# Fitting a helical minibinder to a bacterial transcriptional repressor

This site posed a problem of mixed chemistry: leucine, isoleucine and aromatic side chains lay among glutamates and lysines, spread over helices, strands and loops. A binder had to cover the nonpolar surface while accommodating the charges beside it. The target was a transcriptional repressor, or possibly one domain of it, from a candidate division WOR-3 bacterium.

Target sequence: MITDLDRIKEMLQKAKIKPTYLRMRLLKYLLEKKNHPTGKMIYQVLKKELPTISLTSIYNNLELFAEKGLVKIILLDPKEIRFDGEKGHHHFFCEKCRKIIDLPIDCSLIKKKKIYGHLIKDWDGYFFGICKDCQND

Starting 69-residue binder: GPMTPEERLIRYQMRRARRAIRDLQVALRYAARQEEDNGPQDAFYRRLLRKYKRELRRLRRRLRRARAQ

The two are predicted to dock like this:
């Protein structure tokens, strides 16, 4: 039987990252919450479970995860860097409320492994505008 | 002369790197105005800023080579 932490341990090992408890909880949070958190938000949540962690260790591990392709750094909001544990989907940024919304867009070009002879190993889609909730004013 | 596809790609990549640099600089200035300790966040943002600045330098060299052909 494979638990959620066993699966996350395997993901870290595949990326050649030693699966410490902090690293497993950090990756688990990003994969389950899907709320595009800042480093400070992650720290506040995980500190409740692991009171001795530091904000420095959170950012160091997020940087390691990004280098190994487990986490995407989202530079949509110029005031706050955010993080995503999922790859290969479209993000919408609301310029009014600053929410980031995942869009389930199915694009036929993304299904191809090559575009104009270029091997596609990864992709991001970014949209900017006013979300439907913010349009009602 | 007309811009080649290679030059067009390089200029696109340079615009993306410049945007990332501007956004990180804004984030650092915003954090400096807050009364809370932002040391670890600032250290991370500065490392990322250095990475994008290095990428922009590499792209500038590639652009010069592409234009000299």
């Amino acid at each position: 039987m494979i638990t959620d932490l066993d699966r996350i341990k395997e993901m870290l090992q595949k990326a050649k990252i030693k699966p410490t408890y902090l690293r497993m909880r950090l990756l688990k949070y990003l994969l389950e919450k899907k709320n595009h958190p800042t480093g400070k938000m992650i720290y506040q949540v995980l500190k409740k479970e692991l009171p001795t962690i530091s904000l420095t260790s959170i950012y160091n591990n997020l940087e390691l995860f990004a280098e190994k392709g487990l986490v995407k750094i989202i530079l949509l909001d110029p005031k706050e860097i955010r993080f995503d544990g999922e790859k290969g989907h479209h993000h919408f940024f609301c310029e009014k409320c600053r929410k980031i919304i995942d869009l389930p867009i199915d694009c036929s070009l993304i299904k191809k492994k090559k575009i104009y002879g270029h091997l596609i190993k990864d992709w991001d889609g970014y949209f900017f505008g006013i979300c439907k909730d913010c349009q009602n004013d | 002369g007309p811009m080649t596809p290679e030059e067009r790609l390089i200029r696109y990549q340079m615009r993306r790197a410049r945007r990332a640099i501007r956004d990180l600089q804004v984030a650092l200035r915003y954090a400096a105005r807050q009364e809370e300790d932002n040391g670890p966040q600032d250290a991370f943002y500065r490392r990322l800023l250095r990475k994008y600045k290095r990428e922009l330098r590499r792209l500038r060299r590639r652009l010069r080579r592409a234009r000299a052909q």

All structures and binding changes described here were predicted by computation, not observed. Each mutant was built from, and compared with, the best design so far, called the parent. Mutations always refer to the binder.

## 1. F44Y and Y45I

Compared with the parent, F44Y with Y45I was predicted to reduce affinity. In the binder's second helix, F44 had rested against target Y59, E63, I81 and F83, while Y45 contacted target I81 and hydrogen-bonded to its backbone. Isoleucine lacks the hydroxyl for such a bond, but the mutant could not be placed reliably, so its contacts were unknown.

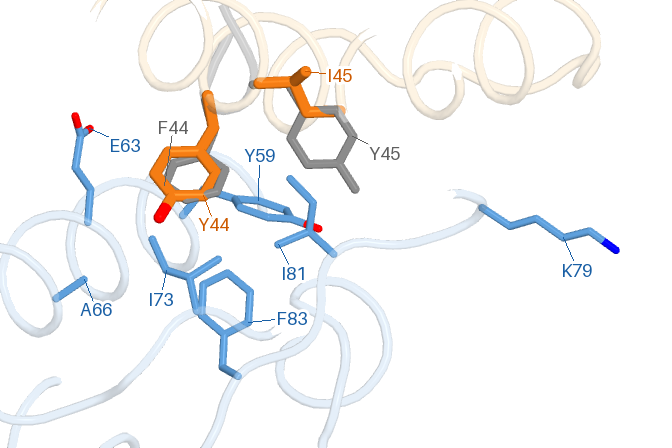
F44Y and Y45I near target Y59, E63, I81 and F83, with old side chains gray, new ones orange and target residues blue. Here and below, any dashes link polar atoms that lie close in one sampled model; the discussion ignores those that don't recur across predictions.

## 2. D23K and P40A

The D23K/P40A mutant was expected to bind more tightly and became the parent. In the first helix, D23 had touched target P78; lysine instead lay against target L75 and hydrogen-bonded to its backbone. A40 kept proline's contacts with target L55 and T56. The new bond may have helped, although binder R19 and Y52 lost contacts and neither mutation was tested alone.

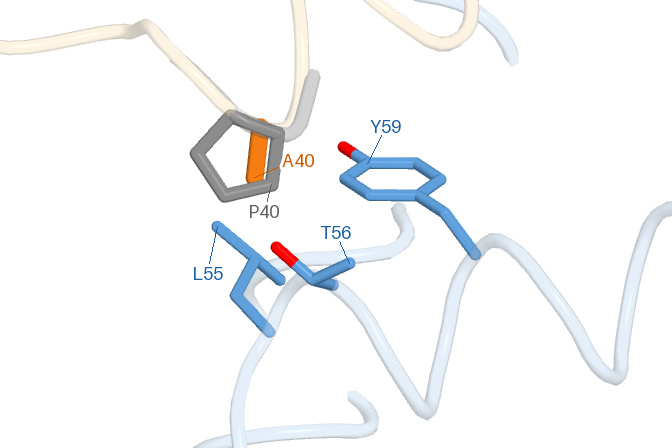
P40A beside target L55, T56 and Y59.

## 3. L24I and Q41R

Applied to this binder, L24I with Q41R was predicted to benefit binding, and both were carried forward. R41 kept glutamine's contact with target Y59 and added a salt bridge to target E80, while I24 only grazed target I81 and L75. The new charge pair plausibly helped, though polar contacts disappeared elsewhere, including K23's backbone bond.

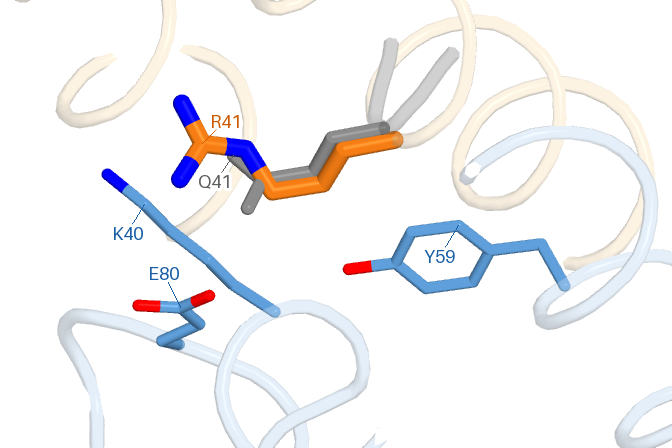
Q41R with target K40, Y59 and E80.

## 4. Y30W and F44A

Y30W with F44A was predicted to lower affinity relative to the parent. Tyrosine had covered target loop residues P78 and K79, whereas tryptophan reached only K79. Alanine retained only target Y59 among F44's partners, probably leaving the nonpolar surface of target I81 and F83 uncovered.

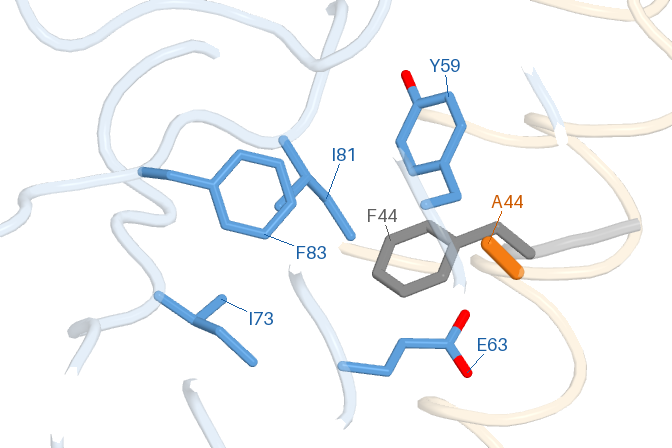
F44A facing target Y59, E63, I81 and F83.

## 5. A20F and A40I

The A20F/A40I mutant was expected to bind far less tightly. F20 made fuller contact with target L75 than alanine had. I40 kept target L55 but exchanged T56 for Y59, and binder F44 lost target I81. The branched side chain may have crowded the start of the second helix, though F20 could also have contributed.

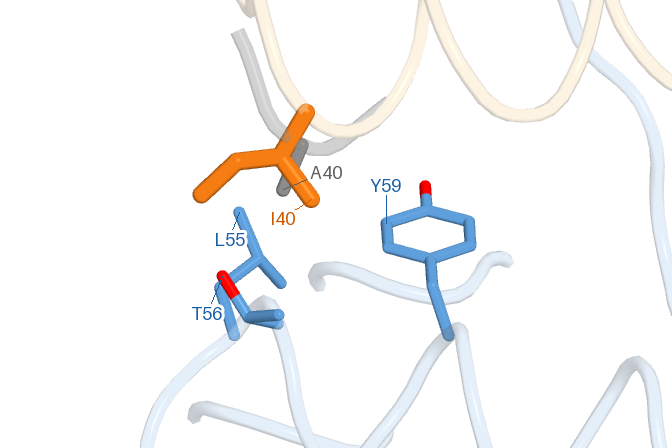
A40I against target L55, T56 and Y59.

## 6. V26G and Y30R

V26G with Y30R was predicted to be detrimental to binding. Glycine gave up valine's contact with target P78 and may have loosened the helix. R30 kept tyrosine's partners and hydrogen-bonded to the P78 backbone, but brought positive charge near target K79. Binder E36 also lost its salt bridge to target K40.

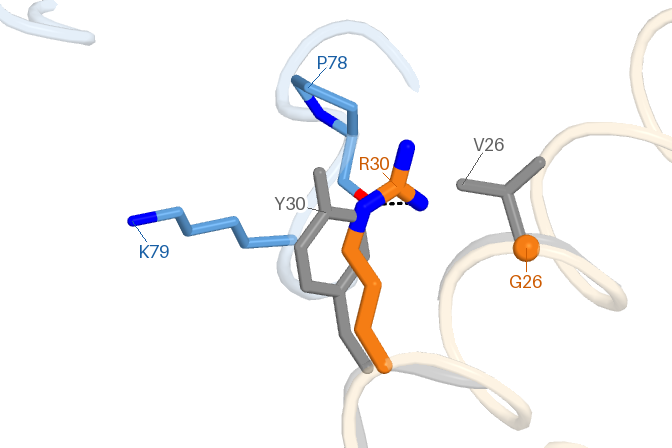
Y30R and V26G beside target P78 and K79.

## 7. K23Y and R47N

K23Y with R47N was predicted to weaken affinity. Where lysine had touched only target L75, tyrosine spread along the loop and bonded to the backbones of target D77 and E80. The shorter, neutral N47 lost arginine's salt bridge to target E63 and hydrogen bond to target N60. Those losses may have outweighed the gains, even with binder K51 now pairing with target E63 and E67.

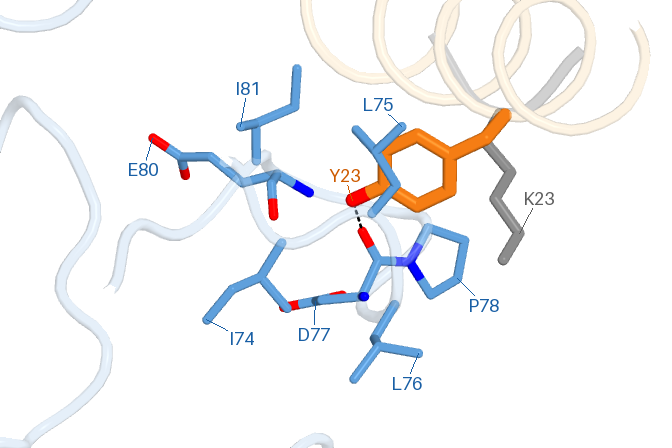
K23Y along target L75, L76, D77, P78, E80 and I81.

## 8. R41V and L48M

The R41V/L48M mutant was expected to bind less tightly than the parent. Valine touched target K40 and Y59 but no longer reached E80, and the salt bridge from binder E36 to target K40 was lost. M48 met target I73 as leucine had. Shorter reach at position 41 was one possible cause, methionine's flexibility another.

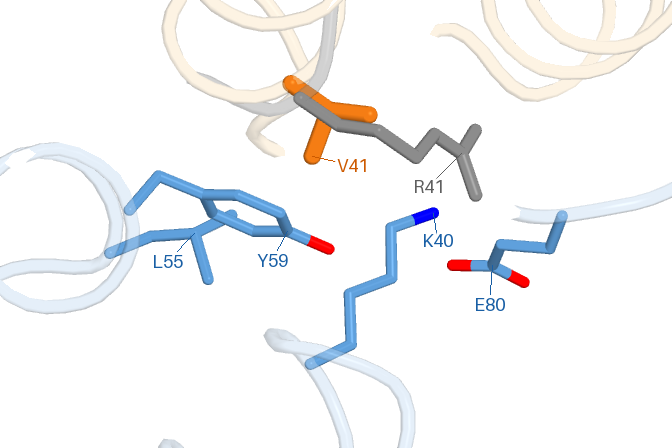
R41V among target K40, Y59 and E80.

## 9. A20V and V26S

A20V with V26S was predicted to be roughly neutral for binding, so the parent stayed. V20 contacted target L75 more fully than alanine. S26 replaced a nonpolar contact with target P78 by a hydrogen bond to its backbone, and binder A27 added a backbone bond there. These bonds perhaps only repaid the cost of displacing water.

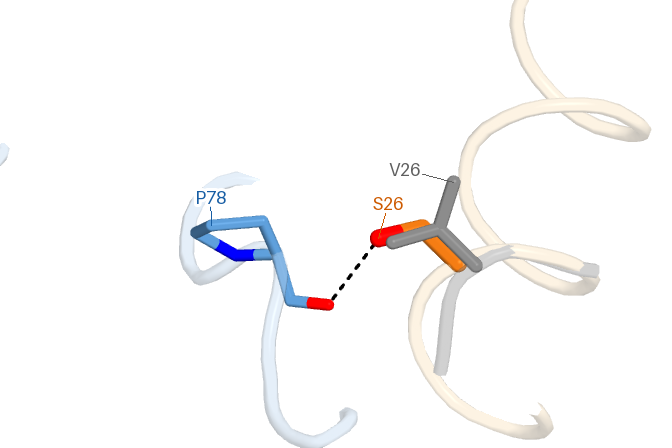
V26S next to target P78.

## 10. A40M and F44W

A40M with F44W was predicted to reduce affinity sharply. M40 touched target L55 and T56, as alanine had. W44 kept phenylalanine's partners, added target I73 and hydrogen-bonded to target E63. The contacts did not explain the loss, though two enlarged side chains a helical turn apart might have strained the fit.

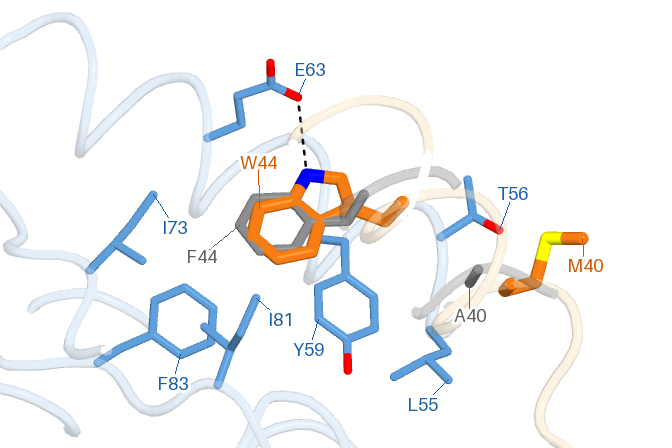
F44W and A40M against target L55, T56, Y59, E63, I73, I81 and F83.

## 11. K23E and Y30Q

The K23E/Y30Q mutant was expected to bind much more weakly. Glutamate left target L75 for P78, putting negative charge near a loop that already held target D77 and E80. Glutamine lost tyrosine's contact with target P78 and only brushed K79. Both repulsion and reduced loop coverage were plausible causes.

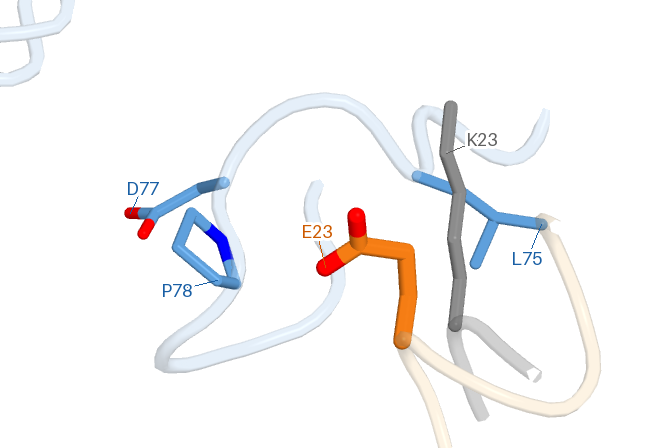
K23E near target L75, D77 and P78.

## 12. Y30I and A40Q

Y30I with A40Q was predicted to be strongly detrimental to binding. I30 kept target K79 but lost P78. Q40 retained alanine's partners and added a hydrogen bond to target T56, yet binder F44 lost target I81 and V26 lost target P78. As with isoleucine, bulk at position 40 may have shifted the binder.

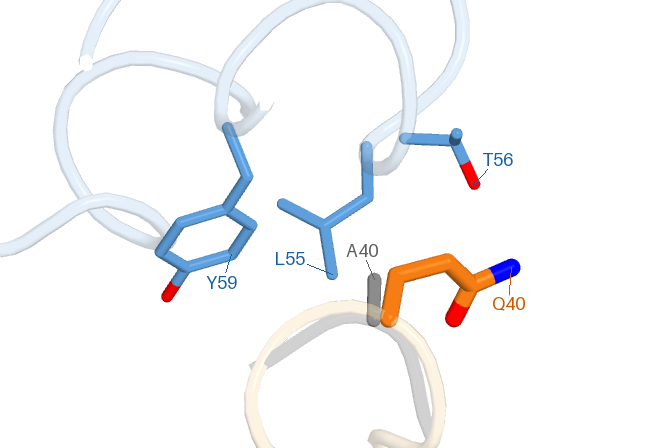
A40Q beside target L55, T56 and Y59.

## 13. K23I and L48Y

K23I with L48Y was predicted to cut affinity substantially. I23 added target L76 to lysine's L75 contact, but removed a positive charge. Y48 extended beyond leucine's partner, target I73, to E63, while binder R47 lost its hydrogen bond to target N60. The larger ring may have disturbed that polar cluster, despite contacts gained by the first helix.

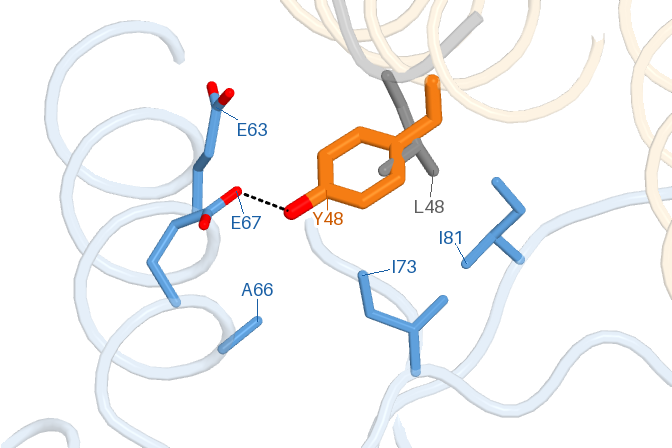
L48Y near target E63, E67 and I73.

## 14. A27L and R54A

The A27L/R54A mutant was expected to bind more tightly and became the parent. Alanine had only skimmed target P78 and K79; leucine nestled against both, plus E80 and I81. Binder K51 gained a salt bridge to target E63, while V26 lost target P78. Position 54 stayed clear of the target, so better filling of the loop was the likelier explanation, though L27 was never isolated.

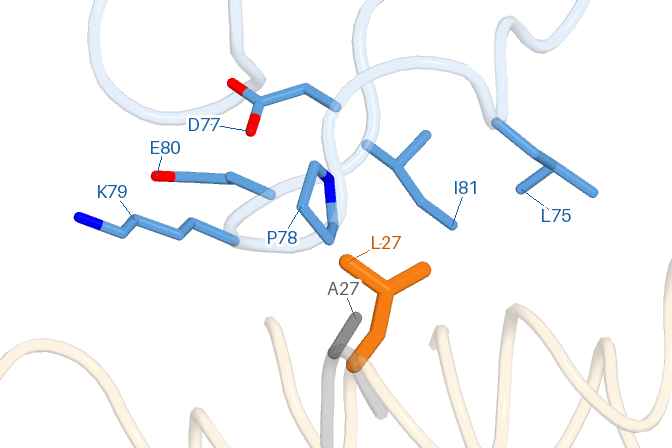
A27L against target P78, K79, E80 and I81.

## 15. I24M and D37Y

I24M with D37Y was predicted to be about neutral for binding and was not kept. Methionine contacted target I81, where isoleucine had only brushed L75, and position 37, in the binder's loop, remained unengaged. Binder R41 regained its salt bridge to target E80 and Y52 touched target L75. The contacts did not explain the lack of gain.

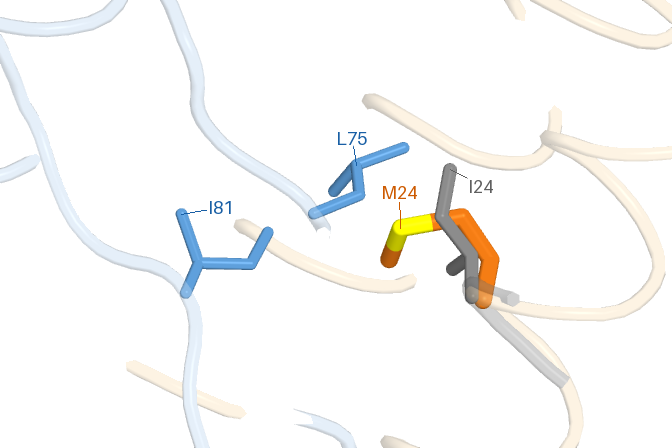
I24M beside target L75 and I81.

## 16. E36D and L48P

E36D with L48P was predicted to reduce affinity severely. E36 had formed a salt bridge to target K40, and L48 had covered target I73. The mutant had no reliable modelled placement. Proline probably disrupted the second helix, since it cannot donate a backbone hydrogen bond, though aspartate's shorter reach may also have mattered.

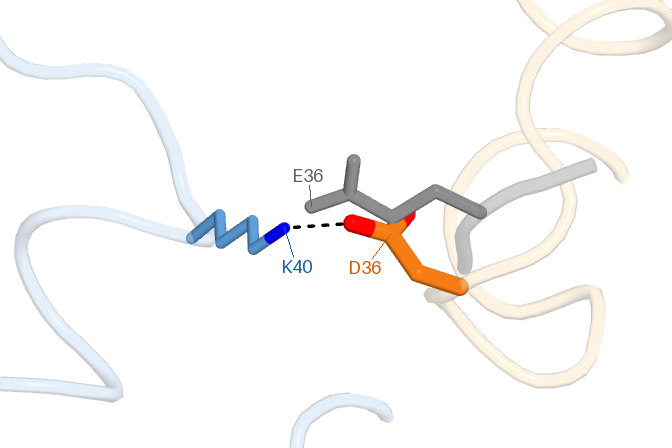
E36D with target K40.

## 17. R41M and R46A

The R41M/R46A mutant was expected to bind about as tightly as the parent, which was retained. Methionine lay along target Y59 and E80 just as arginine had, and neither residue at position 46 engaged the target. Binder I24 gained contact with target L75, and N38 bonded to target K40. A long side chain at position 41 apparently sufficed without charge.

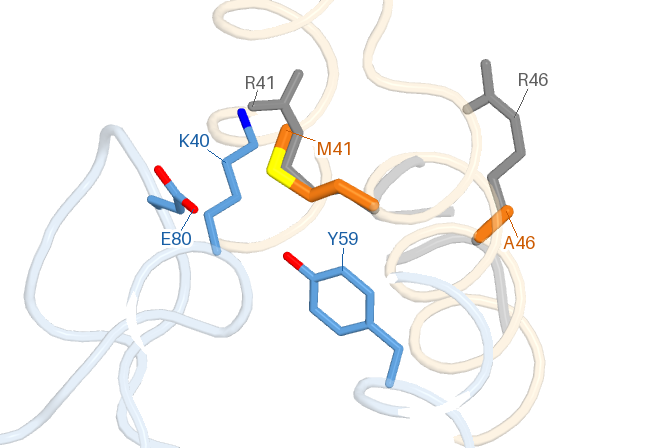
R41M and R46A, shown with target K40, Y59 and E80.

## 18. I10L and R41M

I10L with R41M was predicted to be essentially neutral for binding and was not adopted. Position 10 remained off the interface. M41 again preserved arginine's contacts with target Y59 and E80, this time adding K40, to which binder N38 again bonded. The repeat suggested that reach mattered more than charge in this parent.

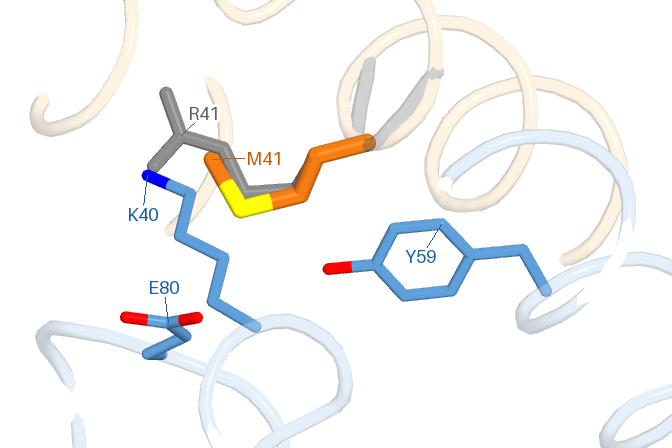
R41M among target K40, Y59 and E80.

## The final design and what the target wanted

The best design was mutant 14, carrying D23K, L24I, A27L, P40A, Q41R and R54A. It had a confidently modelled interface and was predicted to bind far better than the start.

Final sequence: GPMTPEERLIRYQMRRARRAIRKIQVLLRYAARQEEDNGARDAFYRRLLRKYKAELRRLRRRLRRARAQ

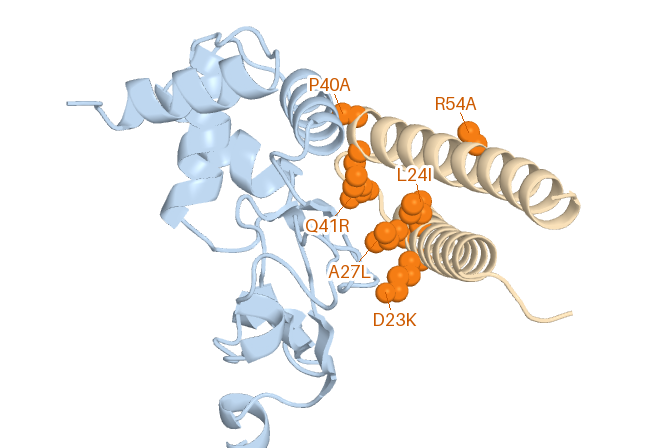
The whole final complex, with the target pale blue, the binder pale orange and side chains that differ from the start as orange spheres.

Because mutations came in pairs, preferences at single positions remained inferences. In the second helix, the predictions favored phenylalanine at 44 against target Y59, E63, I81 and F83, tyrosine at 45 bonding to the target I81 backbone, and leucine at 48 on target I73. They favored small alanine at 40 against target L55 and T56, and a long arginine or methionine at 41 across target Y59 and E80.

Along the target's loop, the predictions favored lysine at 23 on L75, leucine at 27 against P78 through I81, and tyrosine at 30 on K79. Complementary charges completed the interface: binder R47 and K51 met target E63, K51 also reached target E67, and binder E36 paired with target K40.

The predictions argued against bulk at 40, an acid at 23, proline within the second helix, and the replacements tried at 30, 44 and 48. Extra contacts or hydrogen bonds often brought no predicted gain, so side chains sized to their space were favored over those that simply touched more of the target.